User: The target is a bacterial serine O-acetyltransferase: MYRIGKAFSFIPIVGIPIRYLFEYLIRILFSSDISLKSTIQGGLRFEHGHDIVIGADVFIGNNCKIFNGVTIGNKDPLLSSLGNQPKIGNNAILSTGSKILGNINIGNNVIVGANSVVLIDIPDNKKAVGIPCRILD

The starting minibinder is: SNDSEESEEEKEEIKQQLKILIAMLQSQPPIQVPKFEYEFIVSLIKIAMKIYKGSPEIVKLLKELLELVKRVFVQ

Computed backbone of the complex, before any changes:
């Protein structure tokens, strides 16, 4: 009981102005929803960065490129985010309108084609296209 | 200590958030916003500058963001 009340009393004020600014500007300005609970490594580039959704507990490796209309998140809204979110490797290119959903691993140097729906693991150095996606040789 | 490591990890997250915001605003044309929203955004940046006054890199990013906000958000 005391521990729960103490946790709510210590919701961190230190990061709140920047966190509110981040959420507010990203949601209003870019019509995007990028969770502060996601993990995004360095070098991320937004190309036409509008209408992007990145869910809680999503992992994105270094030097990825994300185009407009990309969704990275939970496949089943009834499942919690923990353990049910995509992990994206390094140097991935997520083309316009692609959806990367569920507990899947996207390898390094992967290219996801425009408007593709990725519901399966994609090995390193592969291209995935289609609805639902298939992996190109 | 754990507090020191978490503080540095939090500062790195804040730097990433600020860099994302800066990167997304840099290529924006002017955006019309109500005066109270503009003042709210500016106030949050200024409060953050006071909180992070001991971290030169965070203050630098906040100053860059503030200049972008002043240029991009118009009435």
């Amino acid at each position: 009981m005391y521990r729960i009340g103490k946790a709510f009393s210590f919701i961190p004020i230190v990061g709140i102005p920047i966190r509110y600014l981040f959420e507010y500007l990203i949601r209003i300005l870019f019509s995007s929803d990028i969770s502060l609970k996601s993990t995004i490594q360095g070098g991320l580039r937004f190309e036409h960065g509008h209408d992007i959704v990145i869910g809680a507990d999503v992992f994105i490796g270094n030097n990825c490129k994300i185009f407009n209309g990309v969704t990275i998140g939970n496949k089943d809204p009834l499942l919690s985010s923990l353990g049910n979110q995509p992990k994206i490797g390094n140097n991935a290119i997520l083309s316009t309108g692609s959806k990367i959903l569920g507990n899947i691993n996207i390898g390094n140097n992967v290219i996801v084609g425009a408007n593709s729906v990725v519901l399966i693991d994609i090995p390193d150095n592969k291209k995935a296209v289609g609805i639902p996606c298939r992996i190109l040789d | 200590s754990n507090d020191s490591e978490e503080s540095e990890e939090e500062k790195e997250e804040i730097k990433q958030q600020l860099k994302i915001l800066i990167a997304m605003l840099q290529s924006q044309p002017p955006i019309q916003v109500p005066k109270f929203e503009y003042e709210f955004i500016v106030s949050l940046i200024k409060i953050a500058m006071k909180i992070y006054k001991g971290s030169p890199e965070i203050v630098k990013l906040l100053k860059e963001l503030l200049e972008l906000v002043k240029r991009v958000f118009v009435q």

Reply: All structures and binding effects here come from computed models of the complex, not from measurements.

User: Binder L62, in helix 3, rests against target I18. What does L62→P do?

Reply: Predicted binding is essentially unchanged, so the starting design remains the current lead. Proline makes no steady target contact and the pose shifts. Binder helix 1 loses packing on target I18 and F22, while binder E10 gains a salt bridge to target R19, which may compensate.

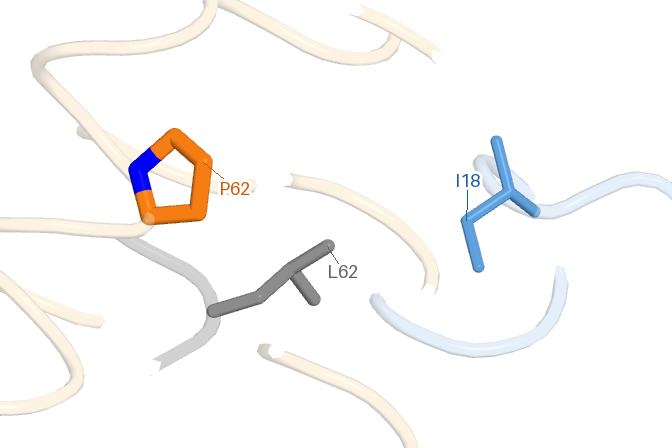
L62→P near target I18, with old side chains gray, new ones orange and target residues blue. Only one of the repeated predictions is pictured each time, with dashes for its possible hydrogen bonds; a bond that most other predictions lack is treated as absent in the text.

User: Binder M24, in helix 1, packs against target I26, F30, F46 and G49, while loop residue I31 has no steady partner. What about M24→W/I31→W?

Reply: The predicted loss is large, and no reliable pose emerges. Tryptophan may be too bulky for methionine's site, though the two replacements cannot be separated.

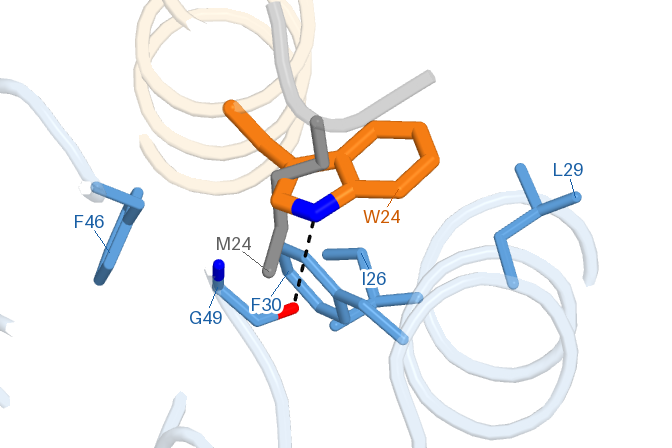
M24→W beside target I26, L29, F30, F46 and G49.

User: In binder helix 2, L44 touches target P17 and L21. How does L44→T fare?

Reply: It is predicted to weaken binding, leaving the binder's placement uncertain. Threonine is shorter, more polar and branched near the backbone, so it probably covers this nonpolar patch poorly.

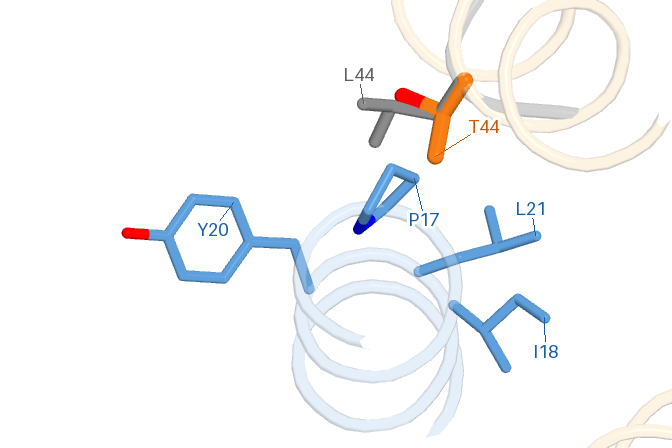
L44→T superimposed near target P17, I18, Y20 and L21.

User: And M24→I alone, at the methionine touching target I26, F30, F46 and G49?

Reply: This brings a large predicted loss, with no dependable pose. Isoleucine is also hydrophobic, so the site likely needs methionine's long, flexible, unbranched shape.

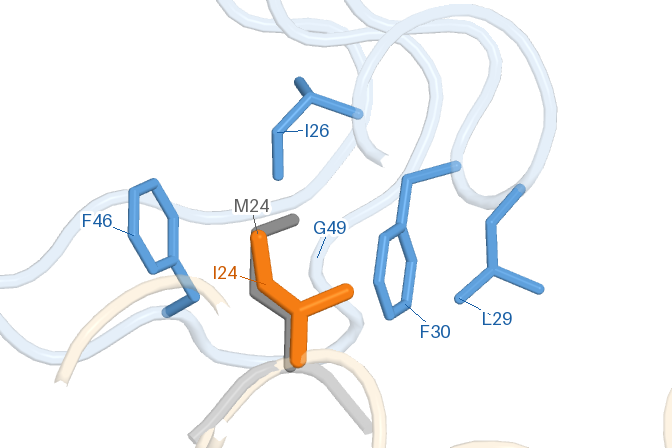
M24→I superimposed near target I26, F30 and F46.

User: Binder L25, in helix 1, grazes target F30, and I41, in helix 2, meets target L21 and Y24. What happens with L25→E/I41→L?

Reply: Binding is predicted to weaken, and the models offer no convincing arrangement. A charge near target F30 or altered branching at binder position 41 could be responsible.

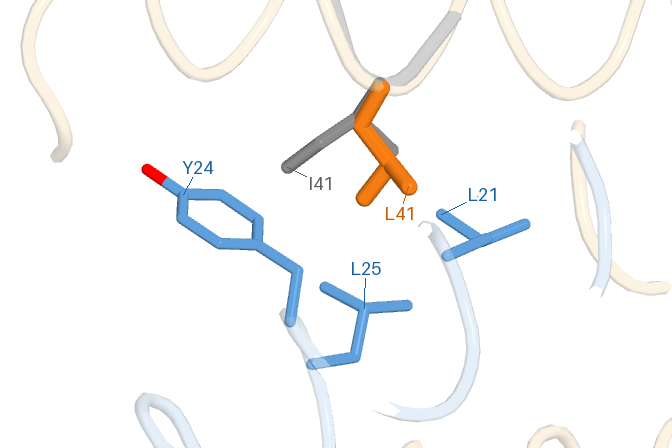
I41→L superimposed near target L21, Y24 and L25.

User: In binder helix 1, L18 contacts target I18, and L21 contacts target L21, F22, L25 and I26. What about L18→F/L21→E?

Reply: The pair gives a predicted loss and no trustworthy pose. Burying glutamate against a hydrophobic helix face is plausibly costly, but the larger phenylalanine may contribute too.

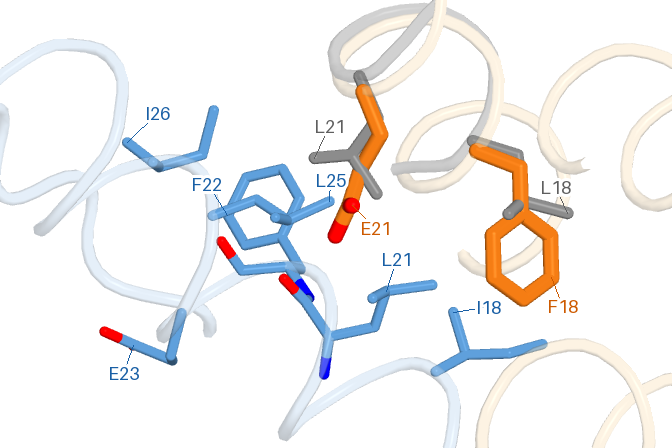
L18→F/L21→E superimposed near target I18, L21, F22, L25 and I26.

User: Binder Q17, in helix 1, lies on target F22 and L36, and I41 on target L21 and Y24. What does Q17→E/I41→R do?

Reply: It is predicted to weaken binding sharply, with no well-defined pose. Both replacements put charges beside largely nonpolar partners, so either could explain it.

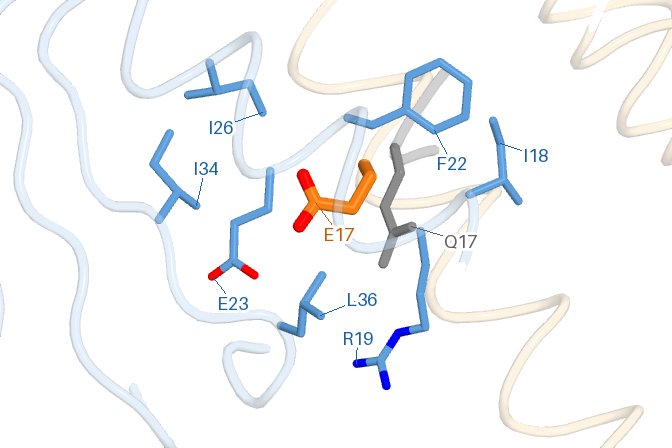
Q17→E near target I18, R19, F22 and L36.

User: Also in binder helix 1, Q16 just brushes target I40, and Q26 has no steady contact. How does Q16→V/Q26→Y fare?

Reply: This mutant is predicted to strengthen binding and becomes the current lead. Valine packs on target L36, in a loop, and tyrosine on target R45, in a strand. Binder A23 gains a backbone hydrogen bond with target F46, and binder F40 meets target Y20, while binder Y52 loses target V14. Valine suits a nonpolar neighbour and aromatic rings can lie along arginine, so either replacement may help.

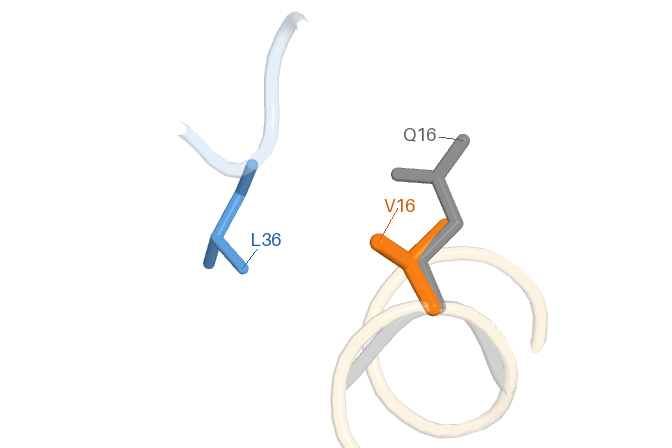
Q16→V superimposed beside target L36.

User: In that lead, binder F40 of helix 2 packs on target F8 and Y20. What about F40→L?

Reply: There is little predicted change, and the lead keeps F40. Leucine only skims target Y20, suggesting that these aromatic contacts are dispensable.

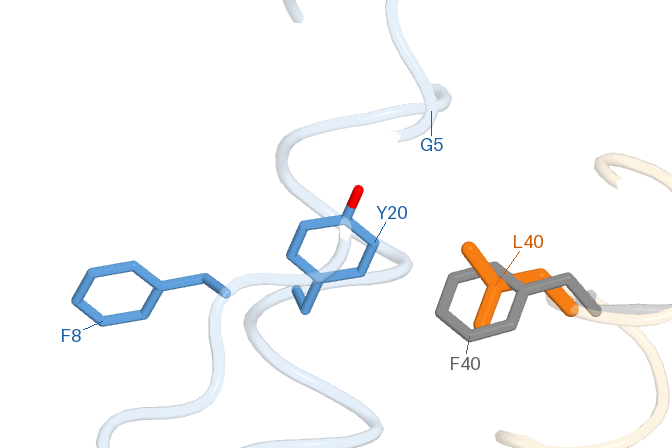
F40→L near target G5, F8 and Y20.

User: Binder A23, in helix 1, touches target L44 and F46 and shares that backbone hydrogen bond with F46. What does A23→N do?

Reply: A large loss is predicted, and the binder finds no reliable placement. Backbones this close probably leave little room for a bigger, polar side chain.

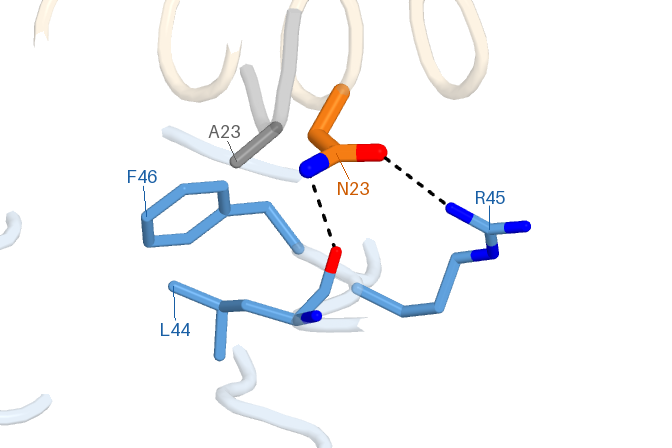
A23→N beside target L44, R45 and F46.

User: Binder I51, in helix 2, sits against target P17. And I51→L?

Reply: Predicted binding stays about level, so I51 is retained. Leucine also packs on target P17, so this spot seems to accept either shape.

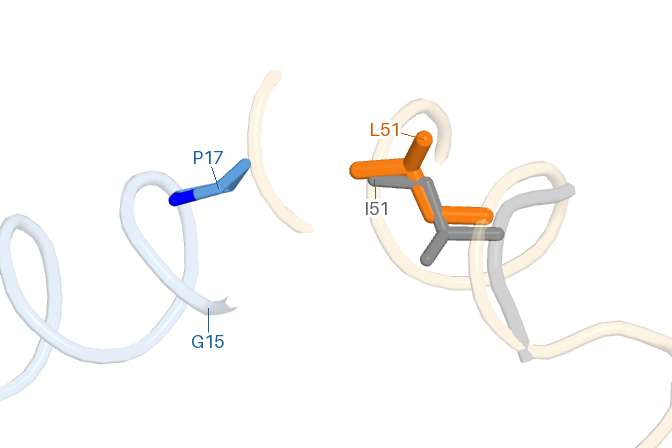
I51→L near target G15 and P17.

User: Next to it, binder Y52 has no steady target contact in the current lead. What about Y52→F?

Reply: That is a predicted gain, carried forward alongside V16 and Y26. Binder F52 and I51 both pack on target V14, while binder L62 loses target I18. Removing the hydroxyl probably lets the ring settle against a nonpolar surface.

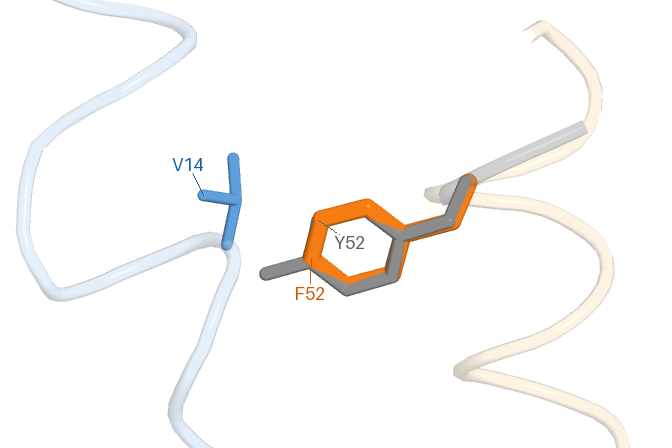
Y52→F superimposed beside target V14.

User: Binder loop residue Q28 packs on target F30 and hydrogen-bonds to the backbone of target G49. Binder L44 touches target P17, Y20 and L21. How does Q28→F/L44→I fare?

Reply: Predicted binding weakens greatly, with no credible pose. Phenylalanine cannot make glutamine's side-chain hydrogen bond, and isoleucine, like threonine earlier, branches near the backbone. Either could matter.

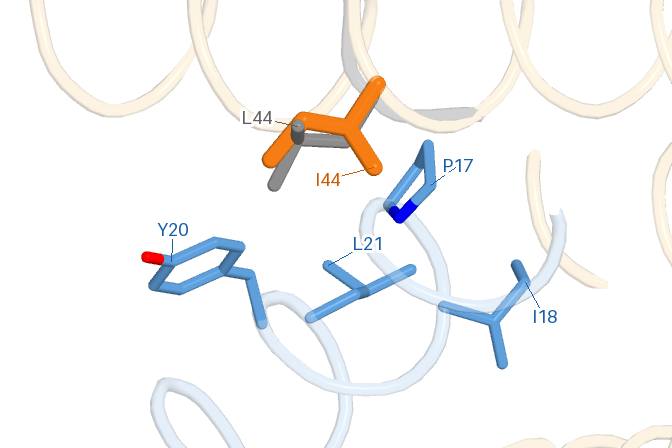
L44→I superimposed near target P17, I18, Y20 and L21.

User: What does L18→I do on its own, where the binder's leucine packs on target I18?

Reply: The replacement is predicted to weaken binding. Isoleucine hardly reaches target I18, suggesting that leucine's shape matters here as well as its hydrophobicity.

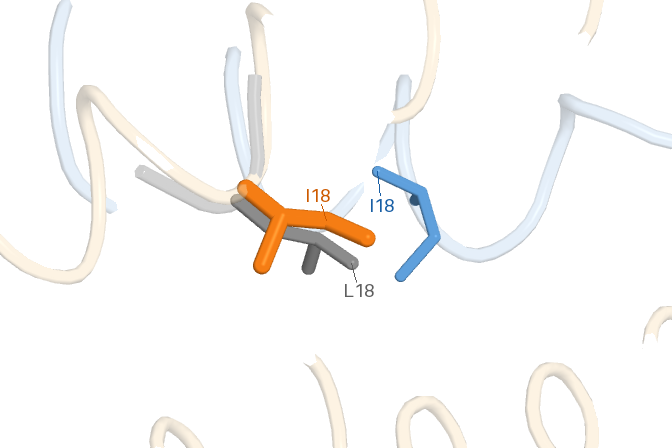
L18→I beside target I18.

User: Binder Q17 currently touches target I18, F22 and L36. What about Q17→P?

Reply: It is predicted to strengthen binding and joins the current lead. Proline packs on target F22 and L36, and the pose shifts. Binder E9 forms a salt bridge with target K37, and binder E13 with target R19 and K37. Binder I14 and L18 leave target I18, and binder I20 leaves target F22. Proline usually disrupts helices, so it may reshape helix 1 into a better fit, though the contacts alone do not establish that.

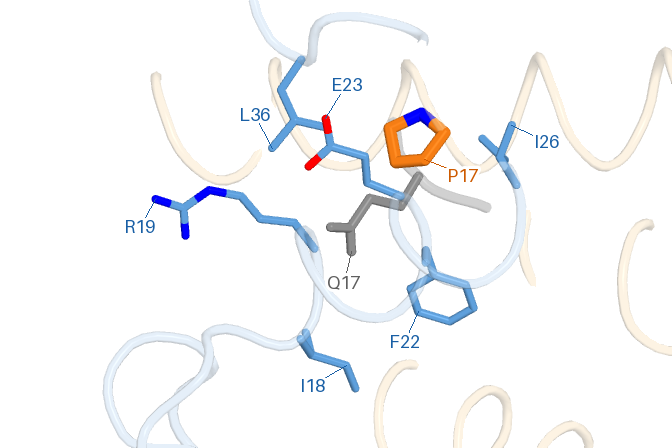
Q17→P near target I18, R19, F22 and L36.

User: Binder A48, in helix 2, packs on target I18 and F22. What does A48→L do?

Reply: The models predict a large loss and give no dependable pose, so A48 stays. Leucine likely overfills a tight space against the target helix.

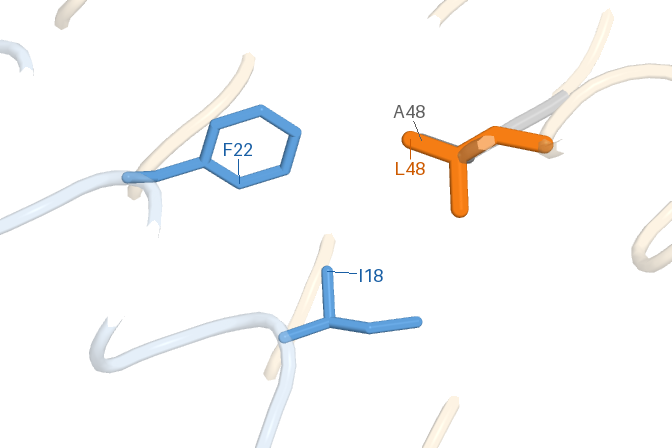
A48→L beside target I18 and F22.

User: Which design is best overall, and what does this target want?

Reply: The best carries Q16→V/Q17→P/Q26→Y/Y52→F. It has a confidently modelled interface and is predicted to bind far more strongly than the start.

Its sequence is: SNDSEESEEEKEEIKVPLKILIAMLYSQPPIQVPKFEYEFIVSLIKIAMKIFKGSPEIVKLLKELLELVKRVFVQ

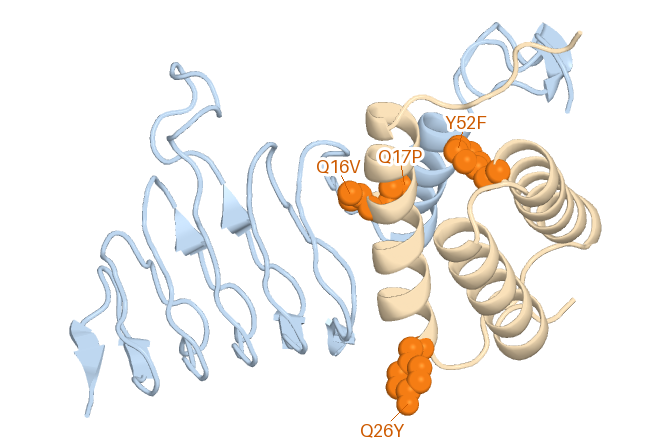
The whole final complex, with the target pale blue, the binder pale orange and side chains that differ from the start as orange spheres.

The predictions favor closely fitted nonpolar side chains over the target's helical I18, F22, L25, I26 and F30, extending to its strand at F46. Binder L18, I20, L21, M24 and L44 supply much of this cover. Shape counts: methionine is preferred to isoleucine at binder position 24, and leucine to isoleucine at 18 and to threonine at 44. Binder positions 23 and 48 favor small alanines.

Around this core, the models favor binder P17 against target F22 and L36, and the combination of binder V16 on target L36 with Y26 on target R45. Binder E9 and E13 pair with the basic patch at target R19 and K37. Phenylalanine is favored over tyrosine at binder position 52, although it has no steady contact in the final pose, and positions 40 and 51 tolerated leucine before the pose shifted.

The predictions argue against enlarging binder positions 23 and 48, or branching near the backbone at 18, 24 and 44. Charges facing the hydrophobic surface also look unfavorable, though that evidence comes only from paired replacements.